Designing a nanobody against dinitrogenase iron-molybdenum cofactor biosynthesis protein

Target sequence: MKIGISSTGKDLTATVDQRFGRCPYFLMVDTDTMHTTAVANRQAQAGGGAGIQAAQELANAGVHAVISGNVGPNAFRTLQAAGIEIITGVSGTAAEAVEQYQKGRLSSSQKPSVDSHHGARTEER

Starting nanobody, numbered sequentially along its chain: QVQLQESGGGLVQAGGSLRLSCAASGSVYRIFLMGWYRQAPGKQRELVAHSTSLGITNYADSVKGRFTISRDNAKNTVYLQMNSLKPEDTAVYYCNAIALLSRSDAGEYWGQGTQVTVSS

Computed backbone of the complex, before any changes:
């Protein structure tokens, strides 16, 4: 099974990036072999729509699940429409995230990461 | 820091067997991934086999069916059983690990290598 992890770096020693659409890399991990490739996120520097376009690229790559810190509403809807399992609120190293996923200790998120307690008018993405 | 110590290399005739061991020591929270790479003269280093702490393994196509990786998680040790050795398996074998130093800190570590030479 292939999963995508928003990552601050190019390998599993990096940390899970807290921003799905703005992370510098996605780590594509085959959980049956642990073969891992890093894909630079071309959307990281985009003005708008970064999350939607990143979600579409992961869907096109055949990802079954996404692990990230936060996933905004538009990216969430795009991933959900593609049938991709969405796991948010994850921190620490990508290696730890993969292991927790394989142990069944991470559960799908049912709603976007937009925090109702944070200044919502300052978030446009 | 994590240190990796290989052992078990040597000279063996084609068709023979060797068992490599690699023990990790130092301050480590947990070792996520351990495995073996090899480098023959004039060639790039290549993955031979690796194993996670949960027993997920991967092998290079050239060694499938002949080599078996195993781990002793309690001892932070990985083994490579190499059977039906061929001259093409001649290389320096390096132990490799991705070790978690904490939940948010990990590193990649390499051993110094052990020579395996398979004579015809």
């Amino acid at each position: 099974m292939k999963i995508g992890i928003s990552s601050t770096g190019k390998d599993l020693t990096a940390t899970v990036d807290q921003r799905f659409g703005r992370c510098p890399y996605f780590l594509m991990v085959d959980t049956d072999t642990m073969h891992t490739t890093a894909v630079a996120n071309r959307q990281a520097q985009a003005g708008g729509g970064a999350g939607i376009q990143a979600a579409q690229e992961l869907a096109n790559a055949g990802v079954h699940a996404v692990i990230s810190g936060n996933v905004g509403p538009n990216a969430f809807r795009t991933l959900q429409a593609a049938g991709i399992e969405i796991i948010t609120g994850v921190s620490g190293t990508a290696a730890e995230a993969v292991e927790q996923y394989q142990k069944g200790r991470l559960s799908s998120s049912q709603k976007p990461s937009v925090d109702s307690h944070h200044g919502a008018r300052t978030e446009e993405r | 820091q994590v240190q990796l110590q290989e052992s078990g290399g040597g000279l063996v005739q084609a068709g023979g067997s060797l068992r490599l061991s690699c023990a990790a020591s130092g301050s480590v929270y947990r070792i996520f991934l351990m495995g073996w790479y090899r480098q023959a003269p004039g060639k790039q280093r290549e993955l031979v086999a690796h194993s996670t702490s949960l027993g997920i393994t991967n092998y290079a196509d050239s060694v499938k069916g002949r080599f078996t990786i195993s781990r002793d998680n309690a001892k932070n040790t990985v083994y490579l059983q190499m059977n039906s050795l061929k001259p093409e398996d001649t290389a320096v074998y390096y132990c490799n690990a991705i070790a978690l130093l904490s939940r948010s800190d990990a590193g990649e570590y390499w051993g110094q290598g052990t020579q395996v030479t398979v004579s015809s």

All structures and binding outcomes here are in silico predictions, with designs compared by a model's interface score.

1. The first step replaces L with F at position 54, in the nanobody's CDR2. The starting design has no reliable pose, so L54 has no assignable contacts. The variant is superior by the score and becomes the parent for the next step. F54 packs against target helix residues E99 and Q102, whose side-chain stems probably suit a broad, flat ring.

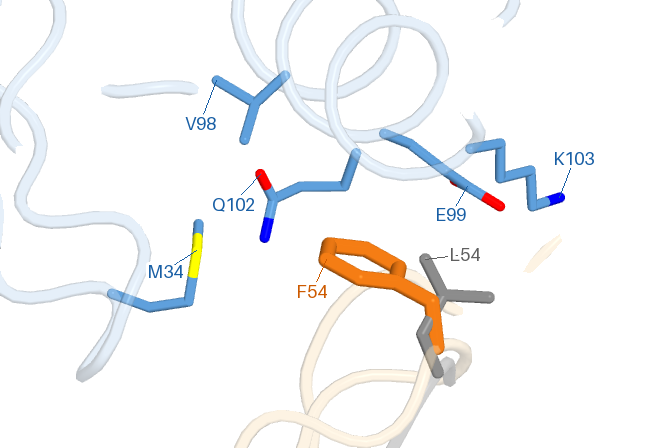
L to F at position 54 near target M34, E99 and Q102, with the old side chain gray, the new one orange and target residues blue. Only one of the repeated predictions is pictured each time, with dashes for its possible hydrogen bonds; the text follows the consensus of the predictions, so the two can differ.

2. Two replacements come together: F to I at position 54 and D to Y at position 105, in CDR3. F54 rests on target E99 and Q102, while D105 grazes target T93. By the score, the result is far inferior to the parent. No dependable pose remains. Losing the ring is a plausible cause, although the bulky tyrosine may contribute.

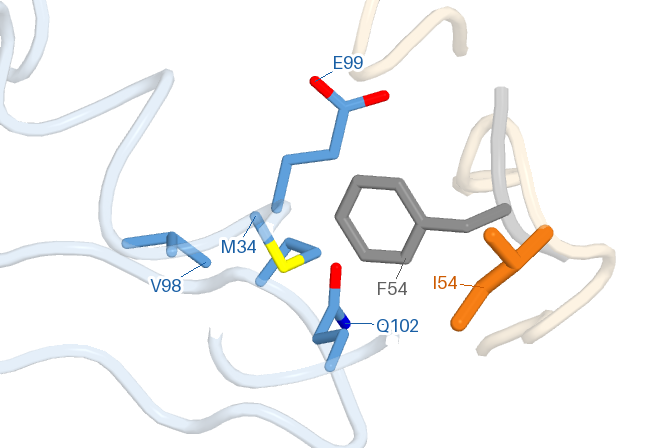
F to I at position 54, with target M34, V98, E99 and Q102.

3. F to I at position 54 is now paired with L to T at position 100, a CDR3 residue that packs against target E96. This variant scores as far inferior, and the model cannot place it with confidence. Both replacements remove nonpolar surface from contacts with the target helix, so either could be responsible.

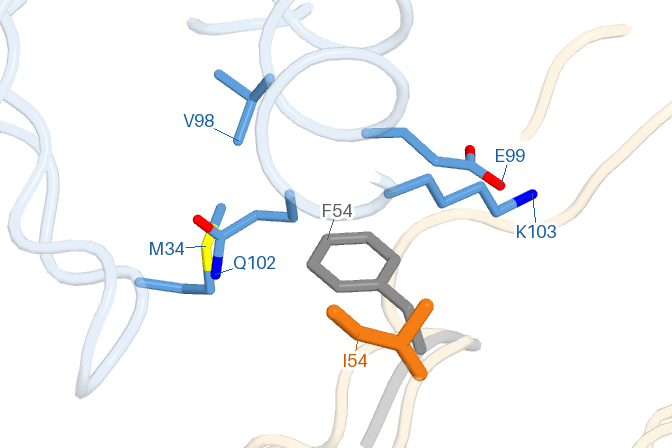
F to I at position 54, laid onto the parent's pose near target E99 and Q102.

4. This step combines F to L at position 54 with A to D at position 106. In the parent, A106 lies against target loop residues T13 and T93. The pair is far inferior by the score and leaves the pose uncertain. Restoring the starting leucine may be explanation enough, but a carboxylate could also be costly where a small methyl group fits.

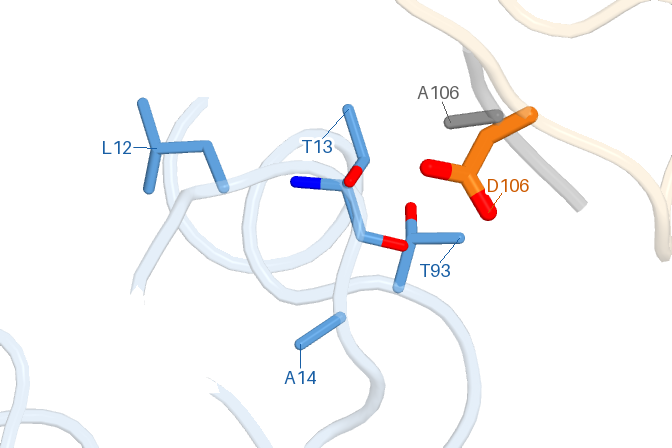
A to D at position 106, laid onto the parent's pose near target T13 and T93.

5. The replacements are I to A at position 56 and S to P at position 104. I56, in CDR2, packs on target T33 and M34, and S104 brushes target T15, G92 and T93. The score marks the variant as far inferior, and no firm pose emerges. Alanine may be too short to reach the methionine, and proline may constrain CDR3 unfavorably; the step cannot separate these effects.

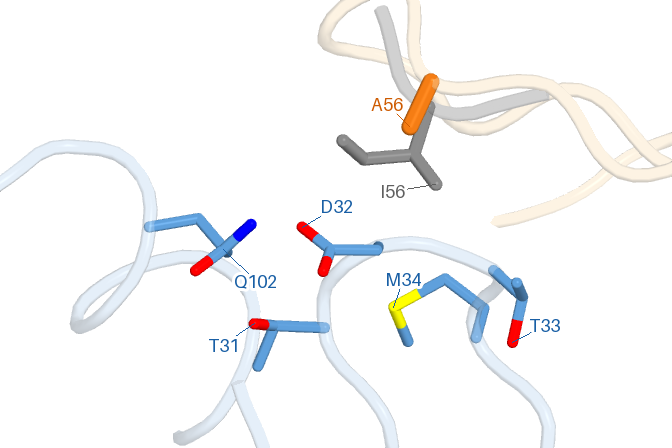
I to A at position 56, laid onto the parent's pose near target T33 and M34.

6. F to L at position 54 is tried with G to E at position 107, where the CDR3 glycine only just reaches target T13. The outcome is far inferior by the score, with no reliable placement. Because the ring is absent too, this says little about the glutamate itself.

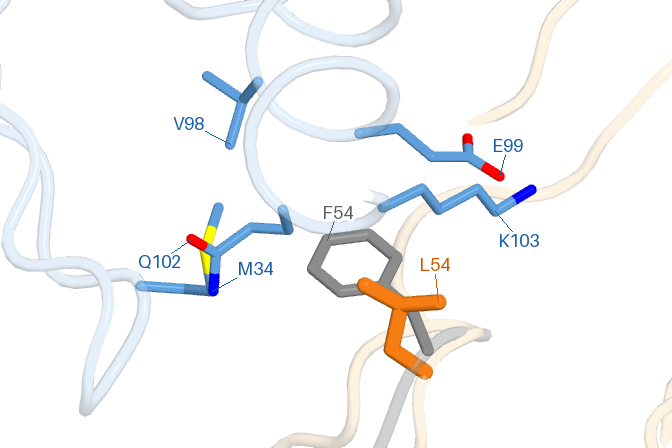
F to L at position 54, laid onto the parent's pose near target M34, E99 and Q102.

7. A single replacement changes R to H at position 103 in CDR3. The backbone of R103 hydrogen-bonds to the backbone of target T93. Against the parent, the variant is far inferior by the score and lacks a settled pose. Histidine can make the same backbone bond, so that contact does not explain the loss.

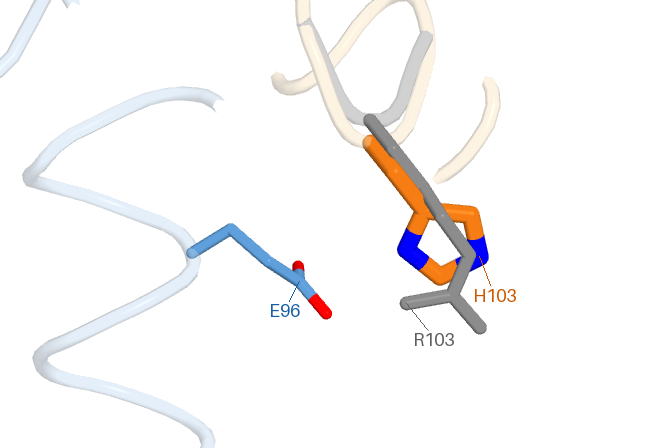
R to H at position 103, with target E96.

8. This step makes R to S at position 30, in CDR1, and I to G at position 56. R30 forms salt bridges with target E96 and E99 and packs on E99, though it also sits near the like-charged target K103. I56 covers target T33 and M34. The score finds the pair far inferior, and the pose is no longer dependable. Charge pairing and nonpolar packing are removed together, and either loss might suffice.

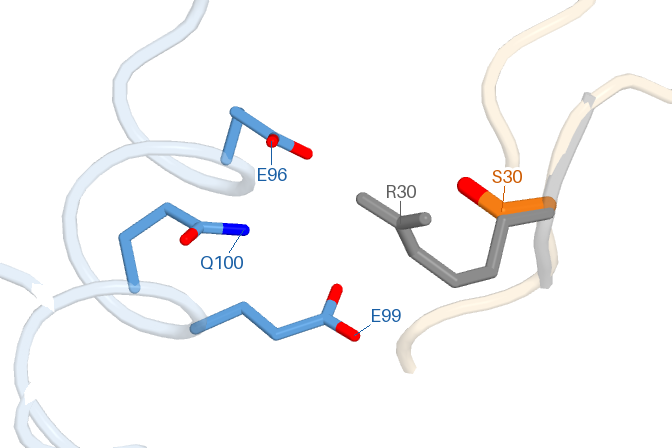
R to S at position 30, laid onto the parent's pose near target E96 and E99.

9. G to E at position 107, beside target T13, is now tested alone. It proves far inferior by the score, without a trustworthy pose, even though F54 is present. Since the glycine makes so little contact, its value may lie in its small size or its backbone freedom.

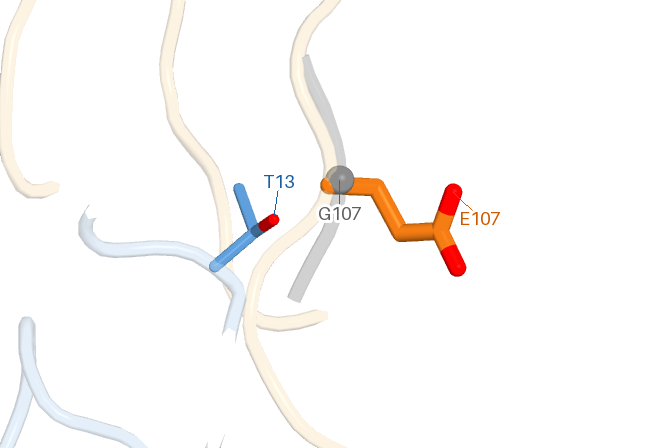
G to E at position 107, laid onto the parent's pose near target T13.

10. Y to F at position 29 accompanies G to S at position 107. Y29, in CDR1, lightly touches target E96, as G107 does target T13. The variant is far inferior by the score and cannot be placed reliably. Phenylalanine lacks a hydroxyl to offer the glutamate, and even serine may disturb a loop that needs glycine, but neither replacement is isolated.

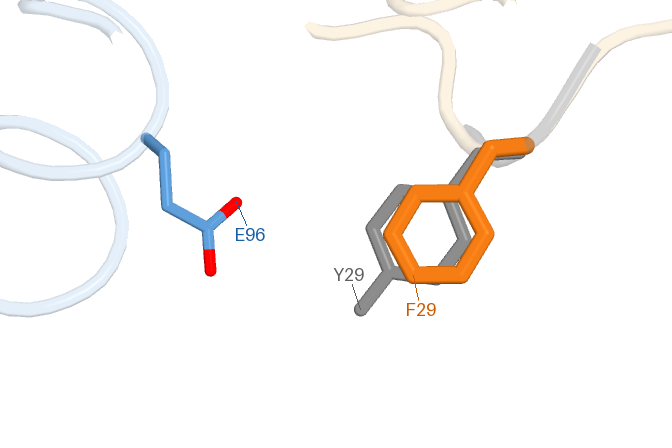
Y to F at position 29, laid onto the parent's pose near target E96.

11. The next replacement is G to D at position 107, again at the slight contact with target T13. By the score it is far inferior, and the pose becomes uncertain. A shorter acid is thus no remedy, which suggests that the site dislikes negative charge, or perhaps any side chain.

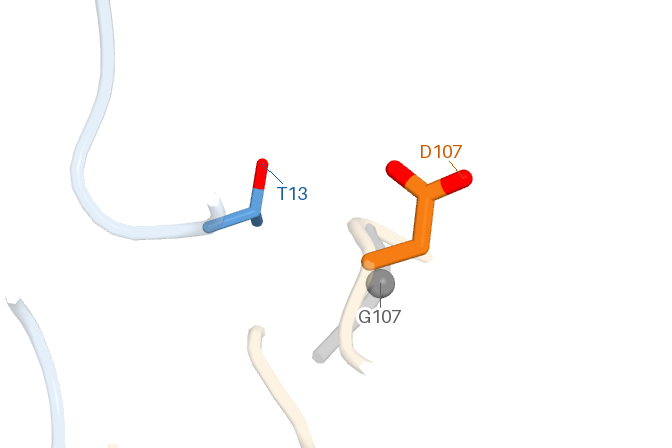
G to D at position 107, laid onto the parent's pose near target T13.

12. F to H at position 54 changes the ring that lies on target E99 and Q102. The score rates this far inferior, and the model finds no convincing pose. A ring alone is apparently not enough: the larger, less polar face of phenylalanine seems to matter.

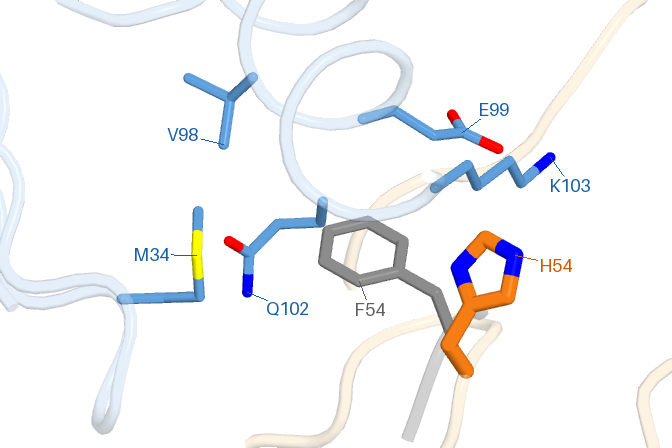
F to H at position 54, laid onto the parent's pose near target M34, E99 and Q102.

13. R to H at position 103 is combined with S to W at position 104. R103 makes the backbone bond to target T93, and S104 skims target T15, G92 and T93. The pair is superior by the score, and both replacements enter the parent. H103 keeps the backbone bond, hydrogen-bonds to target S91 and E96, and packs on target G92, while W104 lies against target S91 and G92. These small loop residues probably leave room for a broad indole. H103 alone is far inferior in step 7, so its acceptance depends on W104, which is not tested alone.

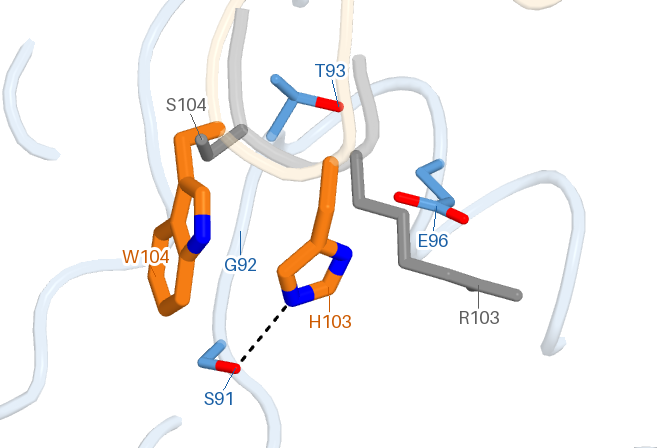
R to H at position 103 and S to W at position 104, with target S91, G92, T93 and E96.

14. L to W at position 100 enlarges the side chain that packs on target E96. Compared with the new parent, it is far inferior by the score, and no credible pose results. The space next to the target helix is probably too tight for a rigid double ring.

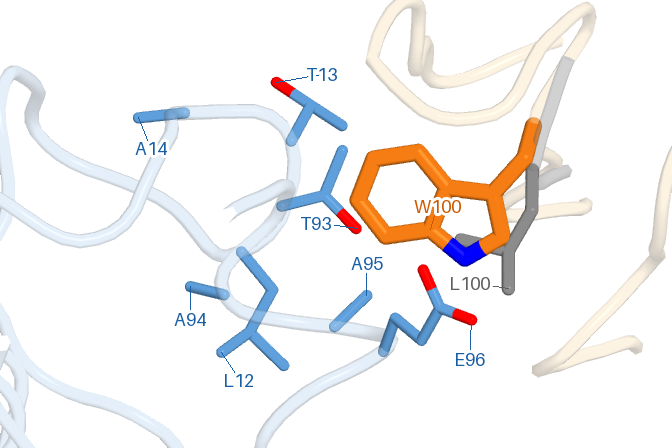
L to W at position 100, laid onto the parent's pose near target T93, A95 and E96.

15. This step makes L to M at position 100 and E to Q at position 108, both in CDR3. L100 contacts target E96, and E108 grazes target T13. The variant is far superior by the score and becomes the parent. M100 packs on target A95 as well as E96, Q108 still only grazes T13, and nanobody Y29 gains a hydrogen bond to target E96. Flexible methionine may fit where tryptophan cannot, and glutamine removes a negative charge from a binder facing an acidic surface. The credit cannot be divided between them.

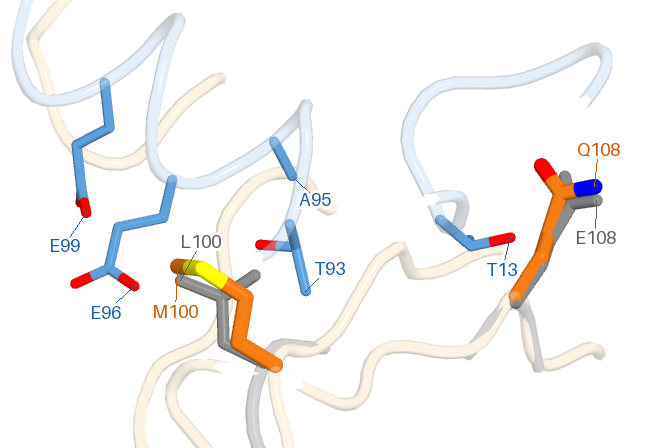
L to M at position 100 and E to Q at position 108, with target T13, A95 and E96.

16. N to L at position 58 alters a CDR2 residue that packs on target T33. The variant is about equal by the score, so the parent keeps N58. Leucine makes the same contact, suggesting that a side chain of this size serves whether polar or not.

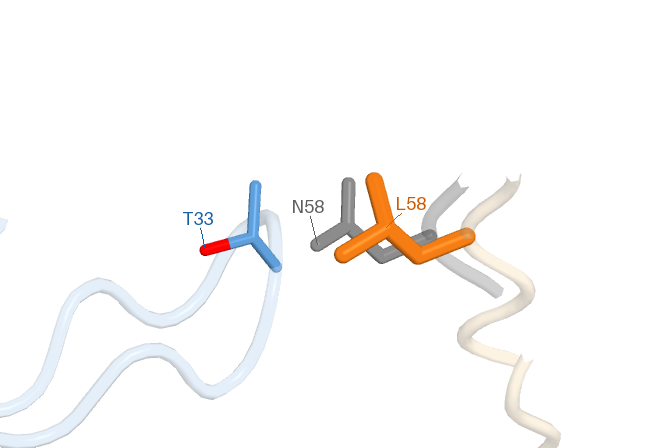
N to L at position 58, with target T33.

17. Y to K at position 29 is paired with Q to L at position 108. Y29 hydrogen-bonds to target E96, and Q108 brushes target T13. The score shows the pair to be inferior. K29 holds no lasting contact with the target, L108 merely skims target D11 and T13, and nanobody F32 gains packing on target M34. The lost hydrogen bond is the likelier cause, though unproven; a positive charge near the glutamate does not guarantee a salt bridge.

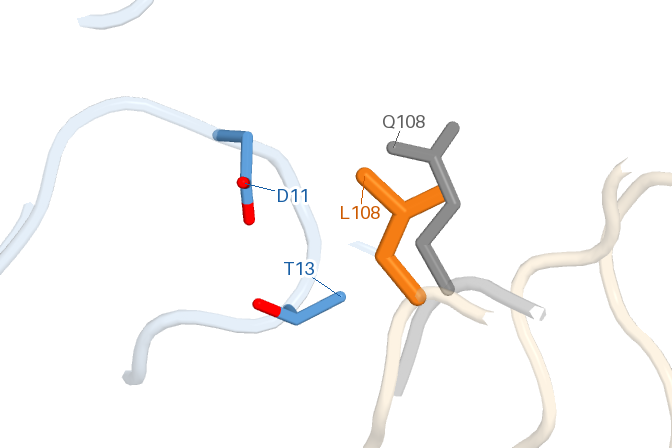
Q to L at position 108, with target D11 and T13.

18. I to G at position 56 removes the side chain that packs on target T33 and M34. The result is far inferior by the score. G56 makes no steady contact and the pose shifts, losing the bond from Y29 to target E96 and the packing of M100 on target A95. I56 therefore seems to steady the whole interface, which may also help explain steps 5 and 8.

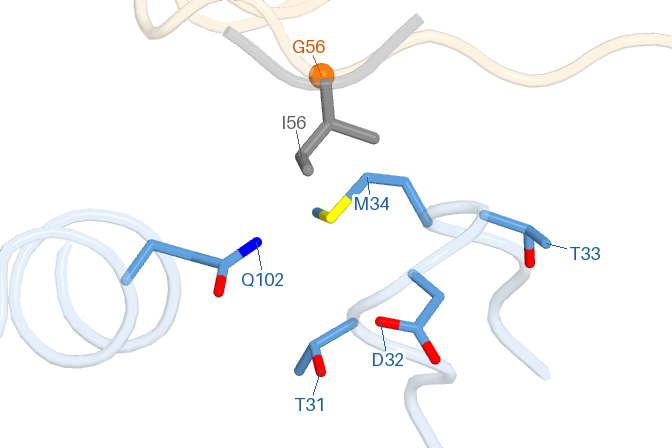
I to G at position 56, with target T33, M34 and Q102.

The best design comes from step 15 and carries F54, M100, H103, W104 and Q108. It is far superior to the start by the score, and its interface is confidently predicted.

Final sequence: QVQLQESGGGLVQAGGSLRLSCAASGSVYRIFLMGWYRQAPGKQRELVAHSTSFGITNYADSVKGRFTISRDNAKNTVYLQMNSLKPEDTAVYYCNAIAMLSHWDAGQYWGQGTQVTVSS

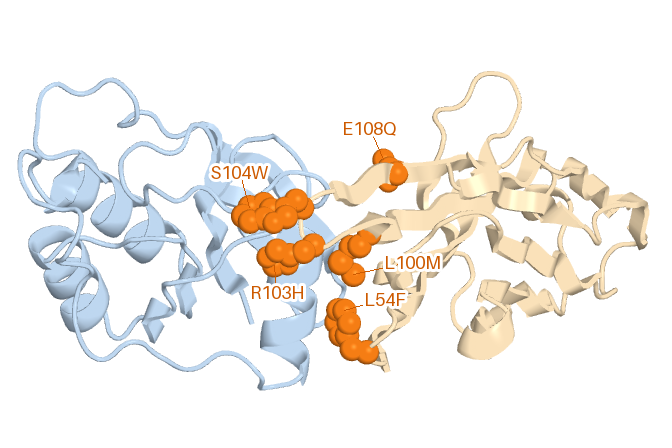
The final complex, with the target pale blue, the nanobody pale orange and side chains that differ from the start as orange spheres.

The predictions favor a binder that covers the target's acidic helix and holds the segments on either side. On the helix, they favor hydrogen-bonding and positive side chains: nanobody Y29 and H103 bond to target E96, while S53 bonds to target E99 and R30 forms a salt bridge with it. Nonpolar packing surrounds these bonds. Nanobody F54 meets target M34, E99, Q102 and K103; F32 meets target L12, A95, V98 and E99; and the flexible M100 fits against target A95 and E96.

At target T33 and M34, the favored side chain is a substantial hydrophobic one, I56, supported by nanobody H50, T52 and the more tolerant position 58. At the target loop from S91 to T93, the predictions favor H103 together with W104, with the small A106 against target T13 and T93, glycine at 107 and, tentatively, a neutral residue at 108.

They disfavor leucine or histidine in place of F54, stripping the side chain from position 56, tryptophan at 100, acids at 107, and H103 with the original serine beside it.